# An antibody Fv against a Shewanella SnoaL-like protein

The starting design is an antibody Fv that sits on its target, a SnoaL-like domain-containing protein from Shewanella, mainly through the heavy-chain loops CDR-H2 and CDR-H3. Every structure and outcome here comes from computation, not from an assay.

Target sequence: MPLIAEQTAEALVQAQLVAYNQHDLASFVALFSDDVCIYRPPTTEPVIRGKAAFSDFYQNERFNLPHLHAEILNRMVVGNKVVDHERISGIREEPFEVMVVFEVSNGLIQAMWSFAAN

Starting design: VH: QVQLQQSGPRLVRPSQTLSLTCAISGDSTSFDKASYSWIRQSPSRGLEWLGRTRLVLEWTNDYAVSVKSRITVNPDTSRNQFTLQLNSVTPEDTALYYCARIPYTGTSFSYHFEYWGQGTLVTVSS VL: QSALTQPASVSGSPGQSITISCTGTSSDVGYNNFVSWYQQHPDKAPKVLLYEVSKRASGVSSRFSGSKSGNTASLTISGLQAEDQADYHCSSFAIYRPWVFGGGTKLTVL

Backbone model:
């Protein structure tokens, strides 16, 4: 049961990475829950709440960028959580790194925490 | 009620750096829940969007191709301000400069400039 | 050079309707519905009238309406009034540059 849960969480997060790098909004959004919340610690309130705002953000601020690409440098999987150390190019002039924690619940990505390198 | 107040020099010599500041008042707790832009206006070019800074997942900047090599827009969250730096100016940079703000709540995003500063006429001349 | 094409000027008499066009490309006006219109009186900052093609900003009269077909957006002012005499600017949130503006249209009320 724990190993199957970890494989499910990692598979969903890997699928979202593939859709992200293809700039495929429909496939990407389908992997997230309707009430998805995106956080930027140390703040405690979501910076993006709900699938509508989530979809709008990626459509207009990410997938419109022709060179957008995320490379996974390291990954950890613990139960229903996946931690990706990412290098992202195509948003800023130079690539930058982030740490992203995904939480999977009921077969969908329910939450994401984005930690800036600095 | 949110207000934008601009400050900075009105005369800049060619080859120097144009620097302007836009201070946001009326709700300091929502400074980072918005997009901040600089827009300039001249008789020959009309309104021209120059660049923005914004925080959603991370502070990101977008710049117009025409000025990308010379422009920096920086937020200053401790003072509820953001700045424009435009390097290596020429007389073609003479314009009325506006700062502008687009608020958001996290449940919807807007792409129209709801709040504008009063404007600063900057002349680039020797 | 503006990225969006507007007529340089339009005129109308009080009570008439006028329409101002804003033509772009499939990469801006034709790409999404983030098209906005701004009114600017002399020596004043622009003020948003319409956003998302046809939505009116708070406090804007229902005499102002907007539409879009293909790569062309339109602002229509019905029941023209003297205070409508101003410059009108369209903008679009473009796919590769966040915003582009039209060259502006001077409306004269005769």
């Amino acid at each position: 049961m724990p190993l199957i849960a970890e494989q499910t969480a990692e598979a969903l997060v890997q699928a979202q990475l593939v859709a992200y790098n293809q700039h495929d909004l429909a496939s990407f959004v389908a992997l997230f829950s309707d009430d998805v919340c995106i956080y930027r610690p140390p703040t405690t309130e979501p910076v993006i709440r709900g699938k509508a705002a989530f979809s709008d953000f990626y459509q207009n601020e990410r997938f419109n960028l022709p060179h957008l690409h995320a490379e996974i440098l390291n990954r950890m999987v613990v139960g229903n959580k996946v931690v990706d150390h990412e290098r992202i190019s195509g948003i800023r002039e130079e690539p930058f790194e982030v740490m992203v924690v995904f939480e999977v619940s009921n077969g969908l990505i329910q939450a994401m925490w984005s930690f800036a390198a600095n | 009620q949110v207000q934008l107040q601009q400050s900075g020099p009105r005369l800049v010599r060619p080859s120097q750096t144009l620097s302007l500041t836009c201070a946001i008042s009326g709700d300091s707790t929502s400074f980072d829940k918005a997009s901040y832009s600089w827009i300039r206006q001249s008789p020959s070019r009309g309104l021209e969007w120059l660049g923005r800074t914004r925080l959603v997942l991370e502070w990101t900047n977008d710049y117009a191709v025409s000025v990308k090599s010379r422009i920096t827009v920086n937020p200053d969250t401790s003072r509820n301000q953001f700045t424009l730096q435009l390097n290596s100016v020429t007389p073609e940079d003479t314009a009325l400069y506006y700062c502008a703000r687009i608020p958001y709540t996290g449940t919807s995003f807007s792409y129209h400039f709801e709040y504008w500063g009063q404007g600063t006429l900057v002349t680039v001349s020797s | 050079q503006s990225a969006l094409t507007q007529p340089a000027s339009v005129s109308g008499s009080p009570g008439q309707s006028i329409t101002i066009s804003c033509t772009g490309t499939s990469s801006d006006v034709g790409y999404n519905n983030f098209v906005s219109w701004y009114q600017q009186h002399p020596d004043k900052a622009p003020k948003v009238l319409l956003y998302e093609v046809s939505k009116r900003a708070s406090g804007v009269s229902s005499r102002f309406s907007g539409s879009k077909s293909g790569n062309t957006a339109s602002l229509t002012i019905s029941g023209l009034q003297a205070e409508d005499q101003a410059d009108y600017h369209c903008s679009s949130f473009a796919i590769y540059r966040p915003w582009v503006f039209g060259g502006g249209t001077k409306l004269t009320v005769l």

Numbering is sequential along each chain. Heavy-chain Val56, Leu57 and Phe109 cover a hydrophobic patch around target Ile48 and Phe57. Heavy-chain Arg52, Arg54 and Tyr111 gather at target Glu61, while heavy-chain Asp32 and Glu58 pair with target Arg40 and Arg62, respectively. Light-chain Phe34 and Phe93 rest against target Asn60.

## The heavy-chain contacts

What does the charge reversal heavy-chain E58R do in CDR-H2? Predicted binding is sharply reduced. Glu58 forms a salt bridge with target Arg62 and lies against target Arg92 and Phe96. The variant cannot be placed reliably, but an arginine would probably be repelled by the two target arginines.

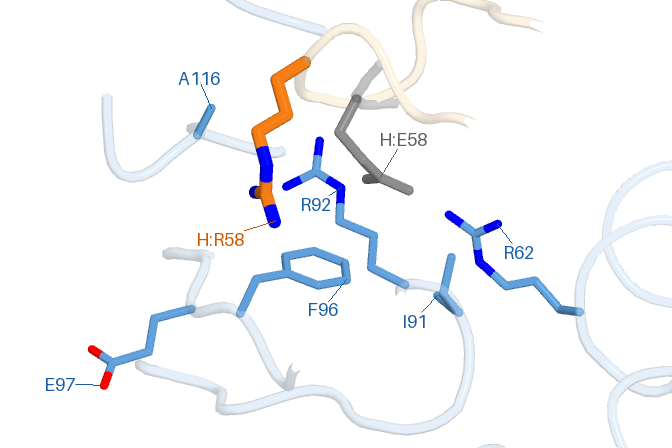
Heavy-chain E58R is overlaid on the earlier pose near target Arg62, Arg92 and Phe96, with the old side chain gray, the new one orange and target residues blue. Throughout, dashed lines are the polar contacts of just the one model drawn; some don't hold up in repeat predictions, and the text doesn't count them.

How does heavy-chain V56Y fare in the same loop? The calculation strongly disfavors it, so the starting design remains the template, meaning the best design so far. Val56 nestles against target Ile48 and Phe57, and its backbone hydrogen-bonds to target Arg40. No dependable pose emerges with tyrosine, whose ring may be too large for this space.

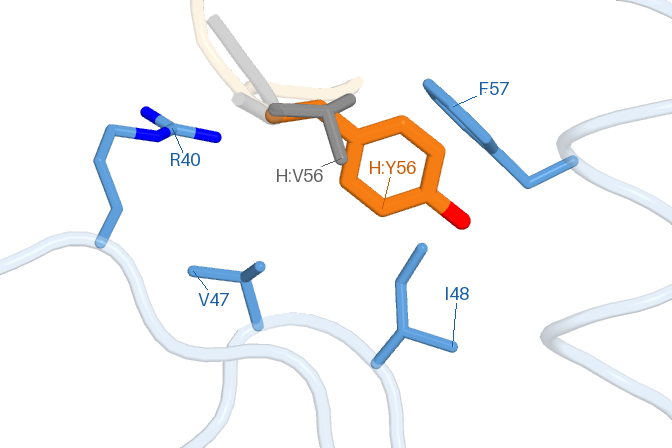
Heavy-chain V56Y is shown with target Arg40, Val47, Ile48 and Phe57.

What follows from heavy-chain Y111E in CDR-H3? It is predicted to be severely damaging. Tyr111 both leans on target Glu61 and hydrogen-bonds to it. The variant's placement is uncertain, but glutamate removes the ring and would likely set one negative charge against another.

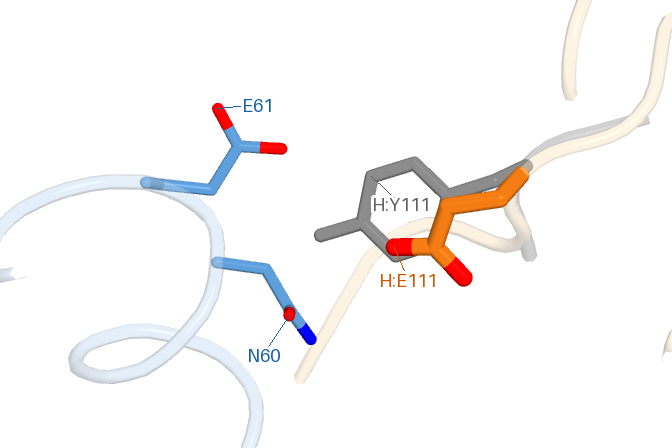
Heavy-chain Y111E is overlaid on the earlier pose beside target Asn60 and Glu61.

What about heavy-chain R52Y in CDR-H2? This variant is strongly disfavored by the calculation. Arg52 makes a salt bridge with target Glu61, which the tyrosine only grazes. The pose shifts, and heavy-chain Asp62 no longer sits near the like charge of that glutamate, but this relief apparently cannot make up for the lost ion pair.

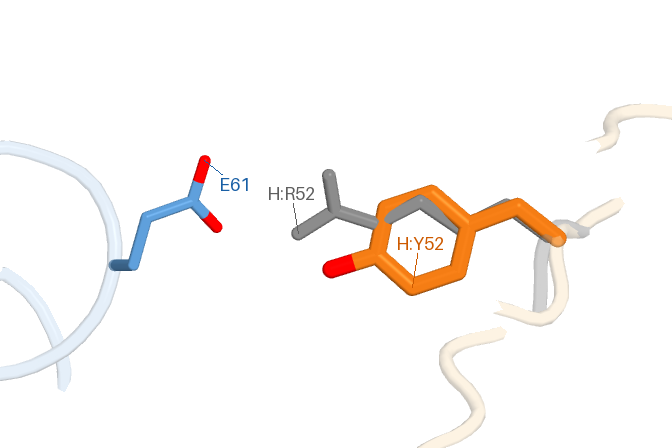
Heavy-chain R52Y is shown with target Glu61.

How does a different ring, heavy-chain Y111W, compare with the template? Predicted binding is greatly reduced, and the complex has no trustworthy pose. Tryptophan is bulkier than tyrosine and lacks its hydroxyl. Together with Y111E, this suggests that the contact with target Glu61 needs both the size and the hydrogen-bonding geometry of tyrosine.

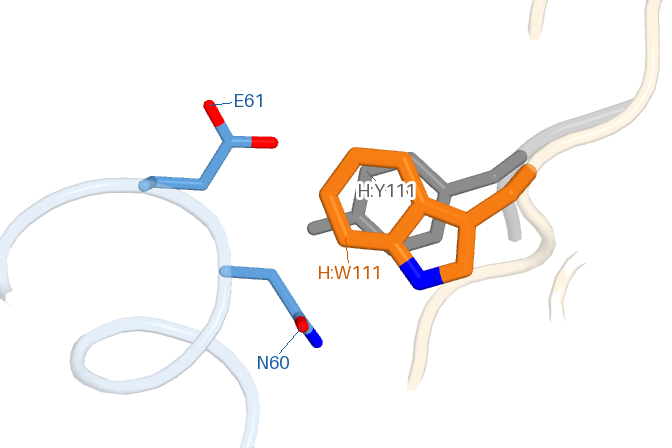
Heavy-chain Y111W is overlaid on the earlier pose beside target Asn60 and Glu61.

## The hydrophobic patch and the light-chain edge

What happens with heavy-chain V56E/light-chain F34S? The pair is predicted to be highly damaging. In the template, heavy-chain Val56 meets the hydrophobic patch and Phe34 of CDR-L1 covers target Asn60, whereas the variant has no reliable placement. Burying a charge or losing the ring could each be costly, and their effects cannot be separated here.

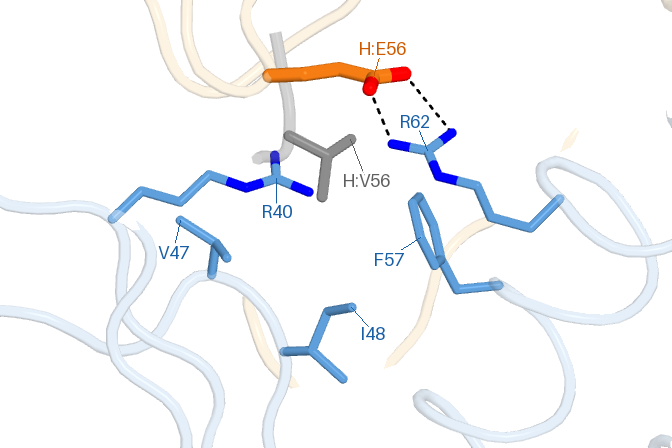
Heavy-chain V56E is shown with target Arg40, Ile48 and Phe57.

What does a smaller side chain, heavy-chain V56A, do on its own? The calculation heavily disfavors it and finds no convincing pose. Alanine would offer target Ile48 and Phe57 less nonpolar surface. With both larger and smaller replacements disfavored, the site seems to need a close fit.

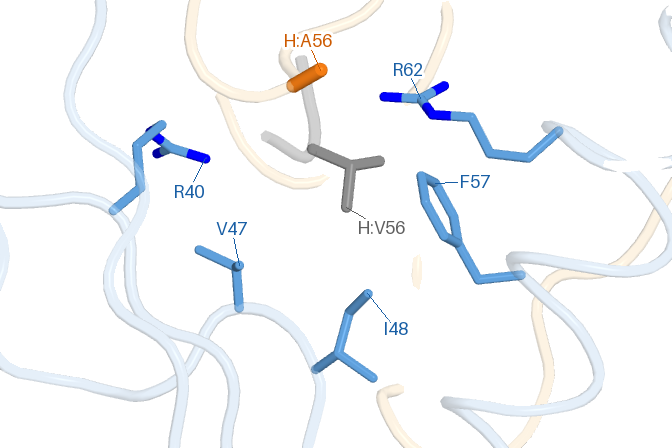
Heavy-chain V56A is overlaid on the earlier pose near target Arg40, Ile48 and Phe57.

How does light-chain Y96N fare in CDR-L3? Predicted binding is improved, and this variant becomes the template. Tyr96 only brushes target Asn64, and the asparagine makes no lasting target contact. Shedding a large, little-used ring may help the loop, but the contacts do not explain the gain.

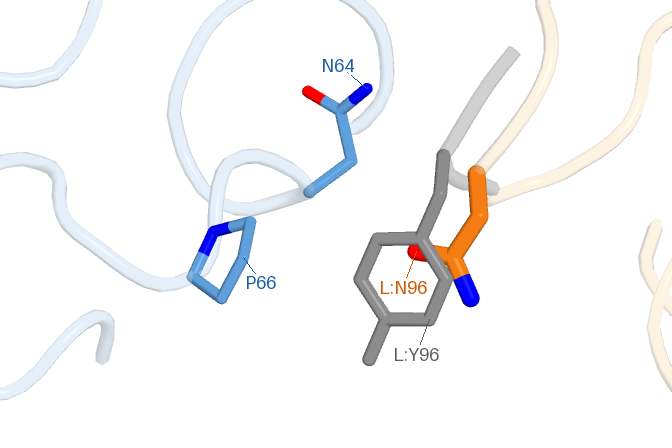
Light-chain Y96N is shown with target Asn64 and Pro66.

## Around the rim of the patch

What comes of heavy-chain G106Y/T107G in CDR-H3? The calculation disfavors the pair. In the template, Gly106 shares a backbone-to-backbone hydrogen bond with target Arg49, and Thr107 rests on that arginine. Both contacts fade to glancing ones, with the new glycine also skimming target Ala53. The loop appears to lose its seating, though neither change can be singled out.

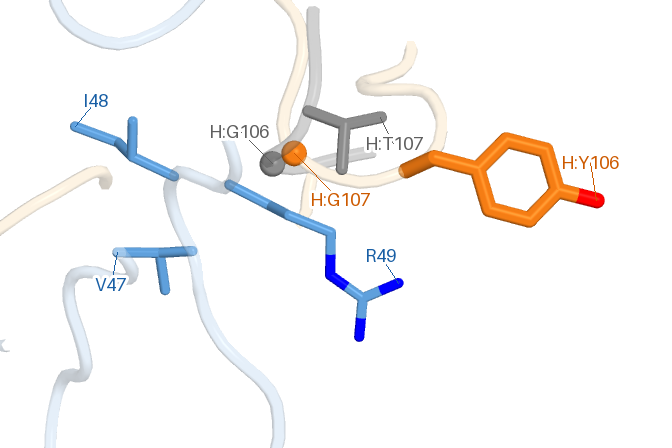
Heavy-chain G106Y/T107G is shown near target Val47, Ile48 and Arg49, with the earlier binder overlaid on the new pose.

And heavy-chain E58V/S108Y, spanning CDR-H2 and CDR-H3? Predicted binding falls steeply, leaving no dependable pose. Valine cannot keep the salt bridge from Glu58 to target Arg62, while tyrosine adds bulk where Ser108 just reaches target Ala53. Loss of the bridge would fit the E58R result, but crowding may also contribute.

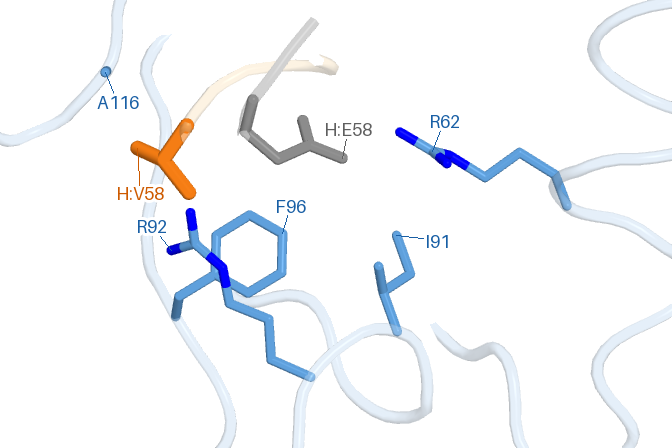
Heavy-chain E58V is overlaid on the earlier pose near target Arg62, Arg92 and Phe96.

What is the effect of heavy-chain T60V/light-chain I95R? It is predicted to be advantageous, and both changes join the template. In CDR-H2, valine lies against target Ile91 as threonine does, offering a methyl in place of a hydroxyl, which plausibly suits that nonpolar partner. In CDR-L3, isoleucine and arginine alike make only slight contact with target Asn64. The gain could come from either change or both.

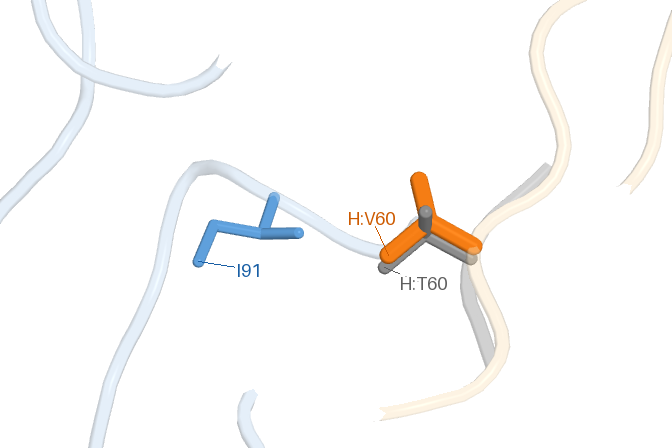
Heavy-chain T60V is shown with target Ile91.

How does heavy-chain L55E fare in CDR-H2? Predicted binding is reduced. Leu55 lies along target Arg40, and glutamate keeps that contact while adding a salt bridge. Light-chain Arg97 also gains contact with target Asn64, so the contacts alone do not account for the decline. Perhaps the new bridge fails to repay the cost of stripping water from the glutamate, since heavy-chain Asp32 already pairs with the same arginine.

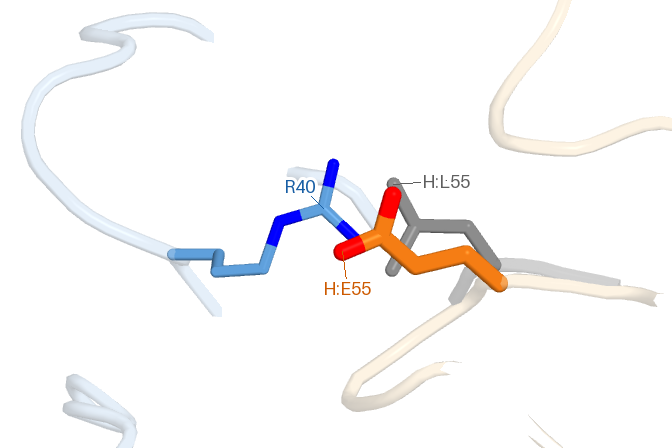
Heavy-chain L55E is shown with target Arg40.

## CDR-H3 and CDR-H1

What does heavy-chain G106Y do alone? It is disfavored by the calculation. The backbone hydrogen bond with target Arg49 survives, and the ring adds contacts with target Pro46 and Val47, so lost contact is no explanation. Both variants carrying this tyrosine fall behind their templates, suggesting that glycine permits a loop shape that tyrosine strains.

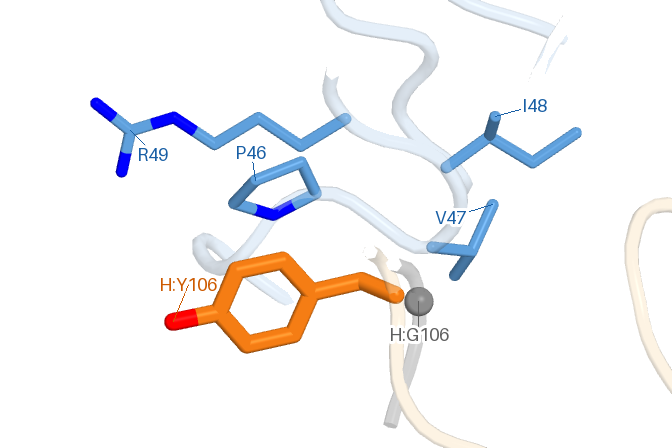
Heavy-chain G106Y is shown with target Pro46, Val47, Ile48 and Arg49.

What about the neighboring change, heavy-chain T105G? It is predicted to be very damaging. Thr105 has no persistent target contact in the template, yet the variant cannot be placed with confidence. The cause may be indirect, as two consecutive glycines could leave CDR-H3 too flexible.

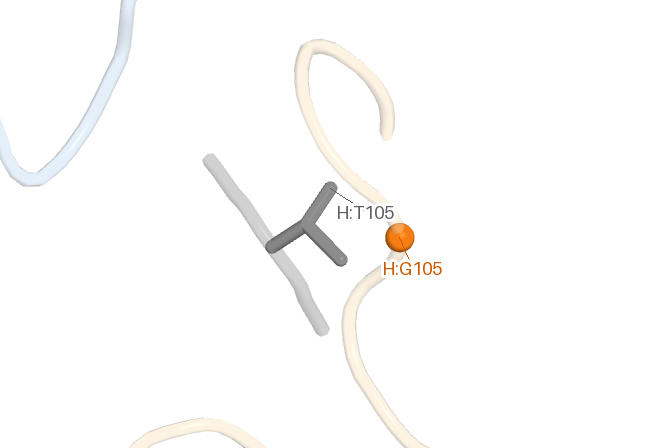
Heavy-chain T105G is shown with no target residue near enough to draw.

How does heavy-chain K33G fare in CDR-H1? The calculation favors it, and it is carried forward. Neither lysine nor glycine holds a target contact here, but new ones appear elsewhere. Heavy-chain Val56 now meets target Val47, heavy-chain Tyr104 hydrogen-bonds to the backbone of that target valine, and the backbone of heavy-chain Thr105 hydrogen-bonds to target Arg49. Removing the lysine may let the neighboring loops settle closer.

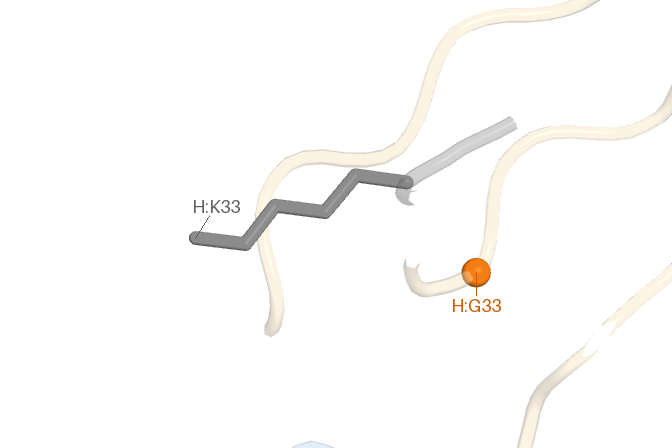
Heavy-chain K33G is shown with no target residue near enough to draw.

## The whole interface

The best design combines heavy-chain K33G/T60V with light-chain I95R/Y96N. Its predicted binding is greatly improved over the start, and its interface is modelled with confidence.

Final design: VH: QVQLQQSGPRLVRPSQTLSLTCAISGDSTSFDGASYSWIRQSPSRGLEWLGRTRLVLEWVNDYAVSVKSRITVNPDTSRNQFTLQLNSVTPEDTALYYCARIPYTGTSFSYHFEYWGQGTLVTVSS VL: QSALTQPASVSGSPGQSITISCTGTSSDVGYNNFVSWYQQHPDKAPKVLLYEVSKRASGVSSRFSGSKSGNTASLTISGLQAEDQADYHCSSFARNRPWVFGGGTKLTVL

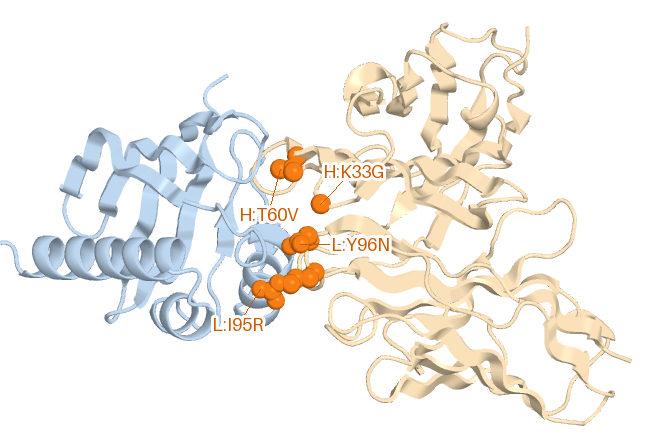
The final complex is shown with the target pale blue, the binder pale orange and side chains that differ from the start as orange spheres.

Against this target, the predictions favor a snug hydrophobic center flanked by complementary charges. Heavy-chain Val56, Leu57 and Phe109 cover the patch around target Ile48 and Phe57, with valine preferred at position 56 over both alanine and tyrosine. Acidic heavy-chain Asp32 and Glu58 answer target Arg40 and Arg62. Target Glu61 draws positive charges and a hydrogen-bond donor: heavy-chain Arg52, Arg54 and Tyr111, joined in the final design by light-chain Arg97.

At the rim, the predictions favor keeping heavy-chain Thr105, Gly106 and Thr107 beside target Arg49, and heavy-chain Leu55 against target Arg40. They also favor glycine at heavy-chain 33, asparagine at light-chain 96 and, as a pair, heavy-chain Val60 with light-chain Arg95. They argue against breaking the salt bridges to target Glu61 and Arg62, replacing heavy-chain Tyr111, or adding or removing glycines at heavy-chain 105 to 107. An extra contact is not enough reason to keep a change, since predicted binding can fall even as a new salt bridge or ring contact forms.